# A helical minibinder against a bacterial molybdenum cofactor carrier

## The starting interface

The starting design was a 66-residue minibinder that laid its helices 2 and 4 against a largely helical face of a bacterial molybdenum cofactor carrier. All structures and effects described here were computed, with each outcome decided by prediction rather than by an assay.

Target sequence: MRRIVSGGQTGVDRAALELGRATGIPIGGWCPAGGWAEDLADPPGVRALFPELLETPSSDPGVRSEWNVRDSNATLVLLRPDVDSPGTEATIEAVRRLARAHLVADVGDVATVRTWLDGLPAGVVLNVAGPRESEAPGIHDQAVALLAAVLVAEAEA

Starting binder: SRERVKREFAERMVRVFSDNPIFQEVIRNLVSKMSGEDVEKIKDLPDDITNIELVAAMAKVLKASR

Structure prediction before any mutation:
């Protein structure tokens, strides 16, 4: 894994960037102009937490999501059943429109995610996306568990 | 035994840090790769750290021993 990229939003995004930084995987990605996230409404927003992130020219989170798909080699979308997440839908639409390598998986599906990641080249830039914490309470910690299983425990094997 | 020390550490970490079965298996897997010396370096981690901090501490010890 060369780099993890994400938009810095609460939930799945935040878990990916936090885990990457804490375990020594390089991180990056795009965030909206102003750095908006639901828990960090005022500029510099998420860039105060993750200076590695760059702002798109737009405050529209959809532009941020598309740019992270565009500027990565593969996109992992982590979901939970019965969650309404427009930002996650935008990422799914972008990966399909841009014909990018992707997996949409349940956040608990370690085996599917592990198998898919093992099929990727060693030097990939991985975009990680999924619901905000407010859209799916508890998703941040679920994403930490899954990503630790597939990015940290597996790599140390 | 050295395996008992590692098992007891893993069981404590699992008990303290997560009800999530996936995260429990992460803890067990990482501890299985550690030596008894690795465990001694981190056995006194405080109970109020986050899941990410725990994973990072174990990964750091494993990398330092290579």
């Amino acid at each position: 894994m060369r780099r993890i990229v994400s938009g810095g939003q609460t939930g799945v995004d935040r878990a990916a960037l936090e885990l990457g930084r804490a375990t020594g995987i390089p991180i990056g990605g795009w965030c909206p102009a102003g750095g908006w996230a639901e828990d960090l409404a005022d500029p510099p927003g998420v860039r105060a937490l993750f200076p590695e992130l760059l702002e798109t020219p737009s405050s529209d989170p959809g532009v941020r999501s598309e740019w992270n798909v565009r500027d990565s080699n593969a996109t992992l979308v982590l979901l939970r059943p019965d969650v309404d997440s427009p930002g996650t839908e935008a990422t799914i639409e972008a990966v399909r429109r841009l014909a990018r390598a992707h997996l949409v998986a349940d956040v608990g599906d370690v085996a599917t995610v592990r198998t898919w990641l093992d099929g990727l080249p060693a030097g990939v830039v991985l975009n990680v996306a999924g619901p905000r914490e407010s859209e799916a309470p508890g998703i941040h910690d679920q994403a930490v568990a899954l990503l630790a299983a597939v990015l940290v425990a597996e790599a140390e094997a | 035994s050295r395996e008992r020390v590692k098992r007891e550490f893993a069981e404590r970490m699992v008990r303290v840090f997560s009800d999530n079965p996936i995260f429990q298996e992460v803890i067990r897997n990482l501890v299985s790769k550690m030596s008894g010396e690795d465990v001694e370096k981190i056995k006194d981690l405080p109970d109020d750290i986050t899941n990410i901090e725990l994973v990072a501490a174990m990964a750091k010890v494993l990398k330092a021993s290579r």

On binder helix 2, I22 rested against target G108, V110 and A145, F23 against A145, V26 against A148 and A149, and L30 against A153 and E156. Binder K33 hydrogen-bonded to the backbone of target A153. On helix 4, I52 met target E18 and V144, V55 met A148 and V152, and A56 met A22. Toward the binder's C-terminus, L62 lay against target E156, K63 hydrogen-bonded to the backbone of T23, and R66 formed a salt bridge with E156.

Each variant was compared with the parent sequence, meaning the best design at that point. All mutations were in the binder.

## The hydrophobic face of helices 2 and 4

For the V55A variant, the interface with the target was predicted to bind far worse. The valine had covered target A148 and V152, and without it the binder could not be placed reliably. Alanine was probably too short to fill the space over these nonpolar residues.

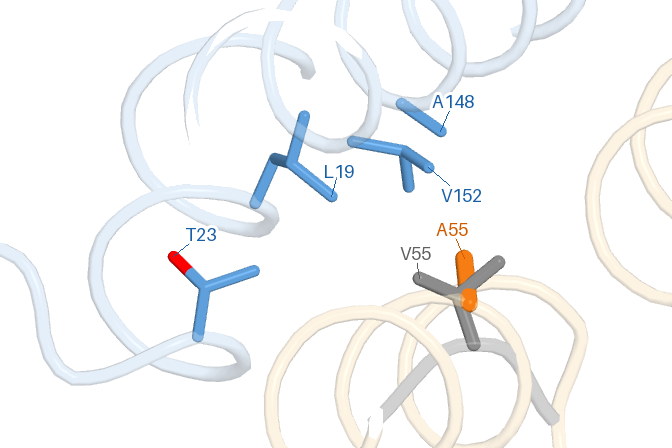
V55A near target L19, T23, A148 and V152, with the old side chain in gray, the new one in orange and target residues in blue. These views use one predicted model apiece and draw its polar contacts as dashes; only those that persist from model to model count as bonds in the text.

For L30Q, L62I and K63E together, computed binding was much lower, and no dependable complex emerged. The mutations put a polar amide beside target A153, a branched side chain beside E156, and a carboxylate where lysine had donated a hydrogen bond to the T23 backbone. Glutamate could not have supplied that bond, although the loss could not be assigned to any one change.

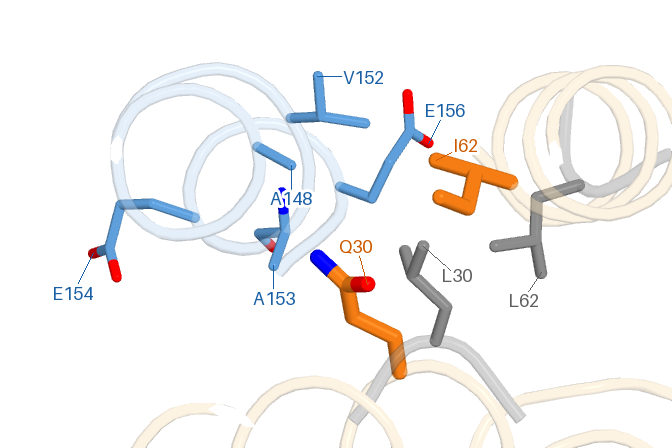
L30Q and L62I, overlaid on the parent pose, near target V152, A153 and E156.

The combination of L30V, I52D and K63L strongly disfavored predicted binding and left the binder's position uncertain. Aspartate replaced a hydrophobic residue that had lain against target V144 and the acidic E18, plausibly adding charge repulsion. The shorter reach toward target A153 and the loss of the lysine's hydrogen-bond donor may also have contributed.

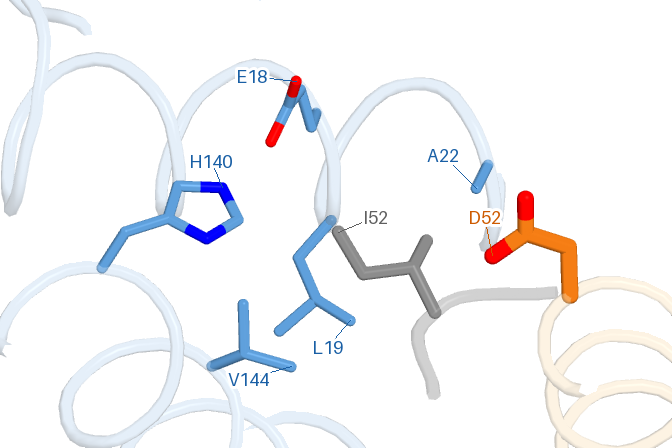
I52D, overlaid on the parent pose, near target E18, L19, A22 and V144.

With N29M and I52V, the interface was predicted to bind better, and this variant became the parent sequence. Methionine settled against target A153, which asparagine had only grazed, while valine kept the isoleucine's contacts with E18 and V144. Both offered nonpolar surface, but their separate effects were unresolved. In this model, binder L62 and K63 no longer held steady contacts with the target.

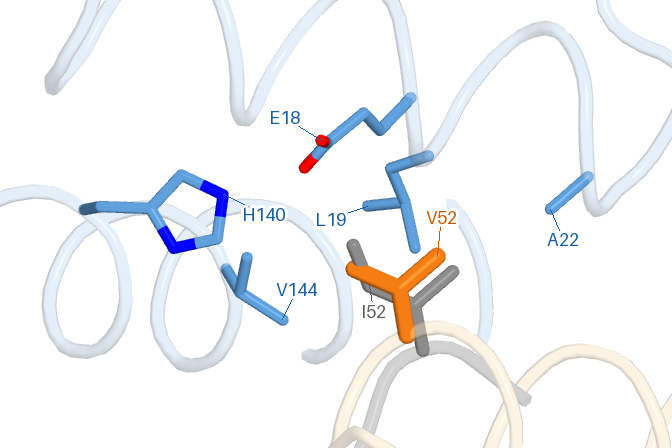
I52V near target E18, L19, A22 and V144.

## The alanine-rich target helix and its flanks

For V26L with L62T, modelled binding was far lower, with no well-defined placement. Binder V26 had fitted against target A148 and A149, where the longer leucine may have held the helices apart. Position 62 had no steady partner, but threonine there could have weakened the binder's own helix.

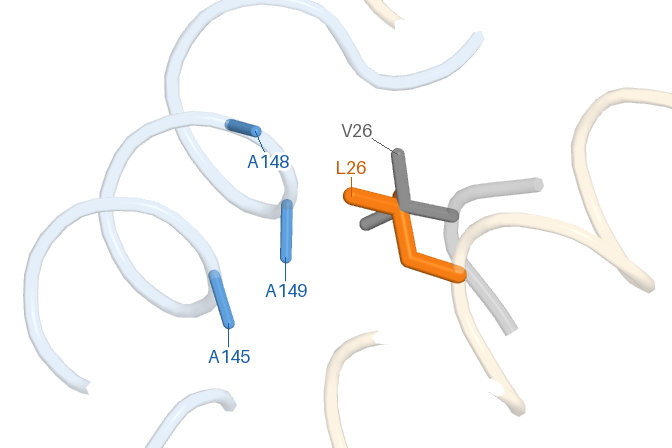
V26L near target A145, A148 and A149.

N51P, in binder helix 4, disfavored predicted binding. Asparagine had brushed target D141 and V144, whereas proline pressed against D141. That closer contact brought no net benefit, perhaps because proline constrains the backbone and cannot donate a hydrogen bond.

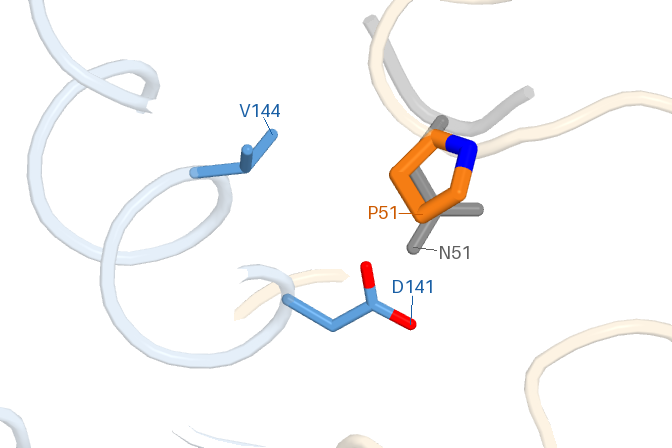
N51P near target D141 and V144.

For the F23Y and K33Y variant, the interface was expected to bind far worse. Binder residue 23 left target A145 to lie against and hydrogen-bond with D141, while residue 33 moved from E156 to A153. The whole binder shifted, so that its M29 reached target A149 and its I22 lost G108, V110 and A145. The new hydrogen bond apparently did not compensate for the displaced hydrophobic contacts.

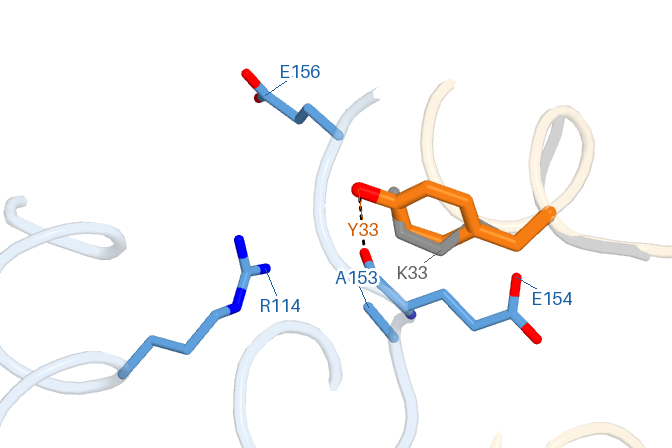
K33Y, with the old binder overlaid on the new pose, near target A153, E154 and E156.

For V55L with L62A, predicted binding was much lower, and the complex could not be modelled with confidence. Leucine preserved the hydrophobicity facing target A148 and V152 but branches farther from the backbone than valine, so its shape may have fitted poorly. Removing L62, which made no steady target contact, could also have disturbed the binder's fold.

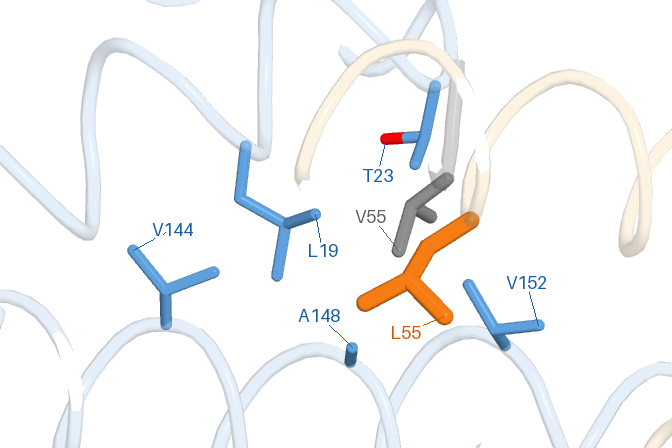
V55L near target L19, A148 and V152.

L30E together with V52N strongly disfavored computed binding, again without a reliable placement. Binder L30 had only skimmed target A153 in this parent, while V52 lay against E18 and V144. Both mutations made a nonpolar face polar, which probably raised the cost of excluding water.

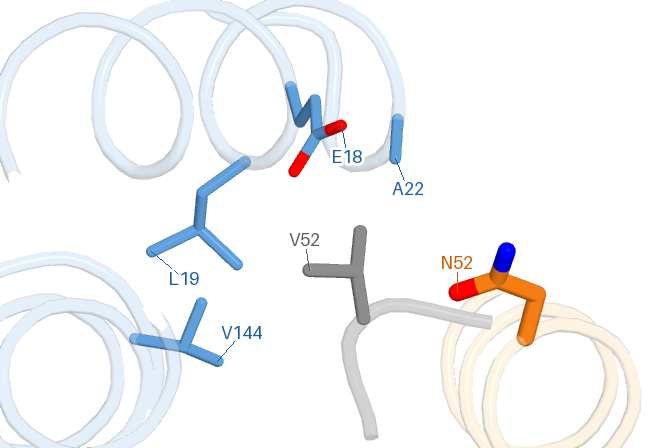
V52N, overlaid on the parent pose, near target E18, A22 and V144.

## The interface rim

For the K63R variant, the interface was predicted to bind far worse. The lysine had no steady partner, and arginine, with the same charge, only grazed target T23. These contacts did not explain so large a loss.

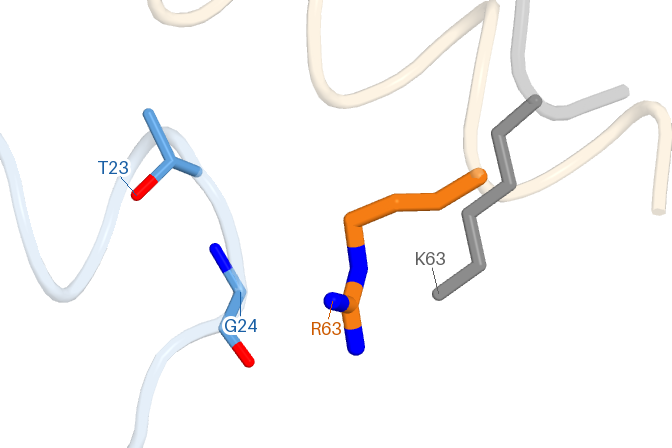
K63R near target T23 and G24.

For M29A, predicted binding was higher, and the variant became the parent sequence. Alanine retained only a faint contact with target A153, against which methionine had rested. That contact was evidently dispensable, and a small, helix-favoring residue may have let the neighboring side chains settle better.

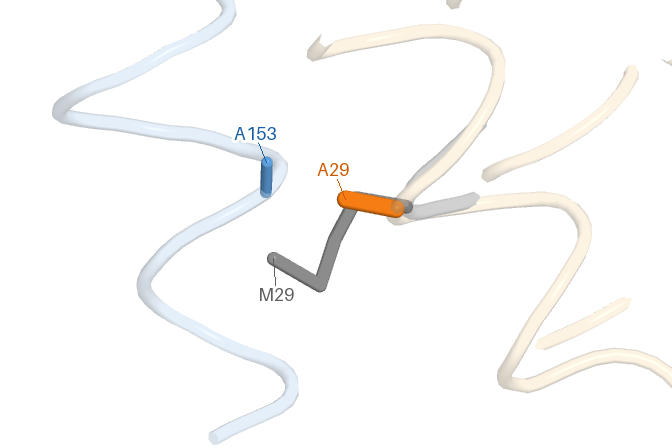
M29A near target A153.

N51P, introduced into this new parent, again disfavored computed binding. Asparagine had lightly touched target D141 and V144, and proline kept only the slight contact with V144. Since proline fared worse whether or not it met D141, the lost amide or the constrained backbone seemed the likelier cause.

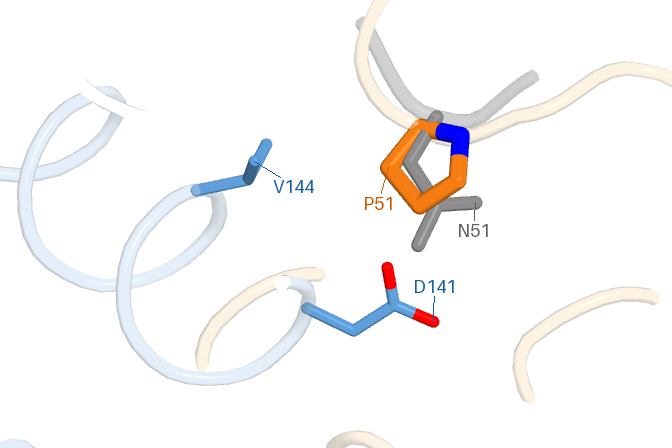
N51P in the A29 background, near target D141 and V144.

## The central contacts and their polar neighbors

With K33A, V55A and R66E, the interface was predicted to bind far worse, and no trustworthy arrangement was found. The mutations removed the lysine that bonded to the backbone of target A153, shortened the side chain over A148 and V152, and reversed the charge that had paired with E156. V55A had been damaging alone, so the cost of the other changes remained unknown.

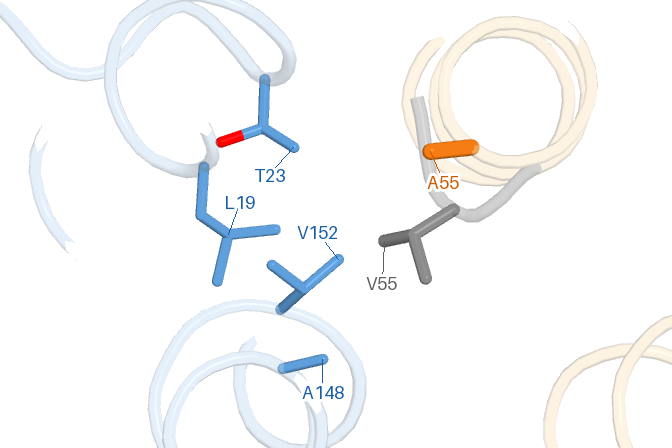
V55A, overlaid on the parent pose, near target L19, A148 and V152.

For V52I, V55I and V61A, modelled binding was higher, and all three passed into the parent sequence. The restored I52 kept target E18 and V144, I55 now lay against L19 instead of A148 and V152, and position 61 had no steady target contact before or after. Isoleucine at 55 may have added reach while preserving valine's branching near the backbone, although no variant isolated its contribution.

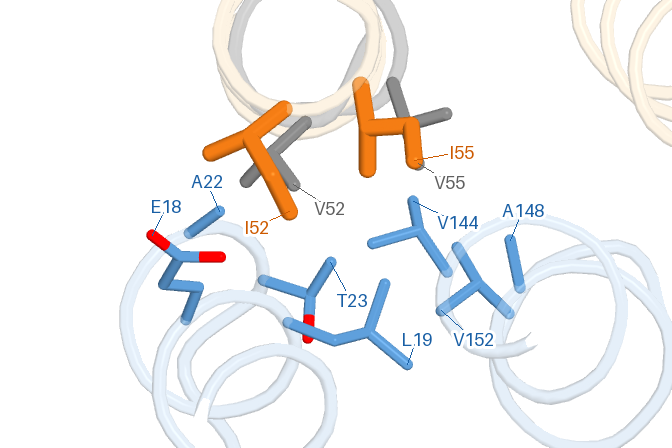
V52I and V55I near target E18, L19, V144, A148 and V152.

I22D, in binder helix 2, strongly disfavored predicted binding. Isoleucine had covered target G108, V110 and A145, whereas aspartate only brushed A145. Binder V26 gained target A145 and I55 gained A148, but these contacts apparently could not offset placing a charge against a nonpolar patch.

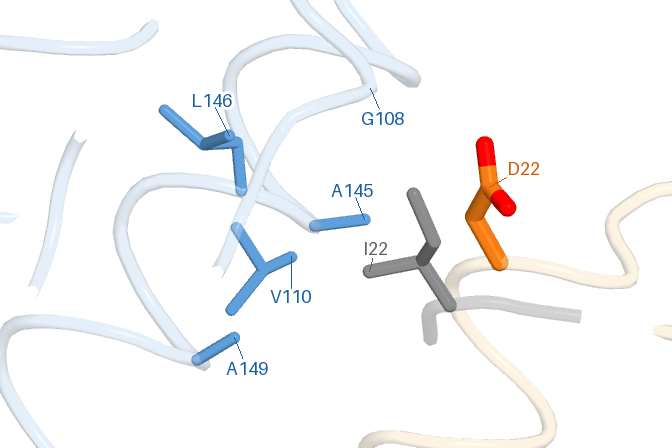
I22D near target G108, V110 and A145.

For the V26W, I55M and A56I variant, the interface was expected to bind far worse, and the binder's placement became uncertain. The original residues had met target A148 and A149, L19, and A22, respectively. Tryptophan and isoleucine added bulk opposite target alanines and probably crowded the helices, while methionine gave up the branched shape at 55. Their individual effects were not separated.

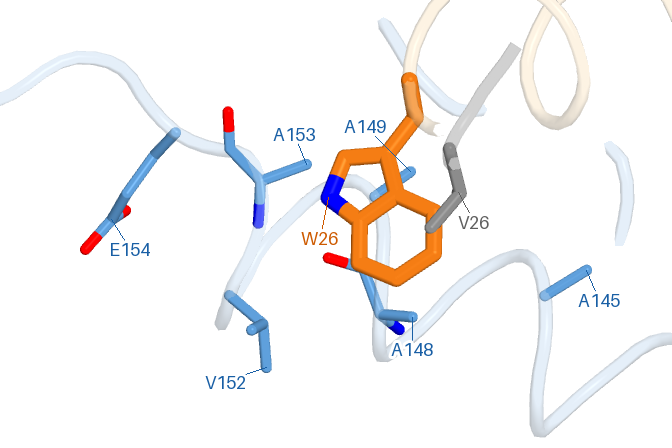
V26W, overlaid on the parent pose, near target A148, A149 and V152.

## What the target asks of a binder

The best design carried N29A, V55I and V61A relative to the start. It was predicted to bind far better than the starting design, through a confidently modelled interface.

Final binder: SRERVKREFAERMVRVFSDNPIFQEVIRALVSKMSGEDVEKIKDLPDDITNIELIAAMAKALKASR

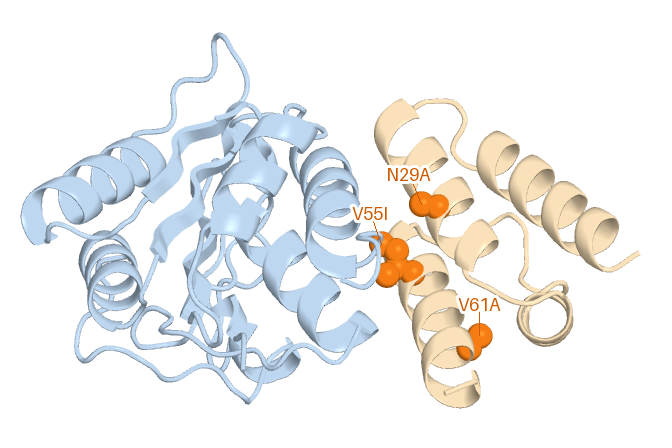
The final complex, with the target in pale blue, the binder in pale orange and side chains that differ from the start as orange spheres.

The predictions favored a closely fitted, mostly nonpolar face. On binder helix 2, this meant hydrophobic I22 over target G108, V110 and A145, F23 on A145, compact V26 against A148 and A149, and L30 against V152 and A153. Alanine was preferred to methionine at position 29. On helix 4, it meant isoleucine or valine at 52 against target E18 and V144, isoleucine at 55 against L19, and the small A56 and A59 against A22 and T23. At the edges, binder K33 hydrogen-bonded to the backbone of target A153, and N51 to D141.

Single mutations argued against aspartate at binder position 22, proline at 51, alanine at 55 and arginine at 63. Combined mutations suggested, less directly, avoiding polar residues at 30 and 52, added bulk at 26 and 56, leucine or methionine at 55, and tyrosines at 23 and 33. Overall, the predictions favored side chains sized to this shallow, alanine-rich surface, and an added contact was no guarantee of improvement.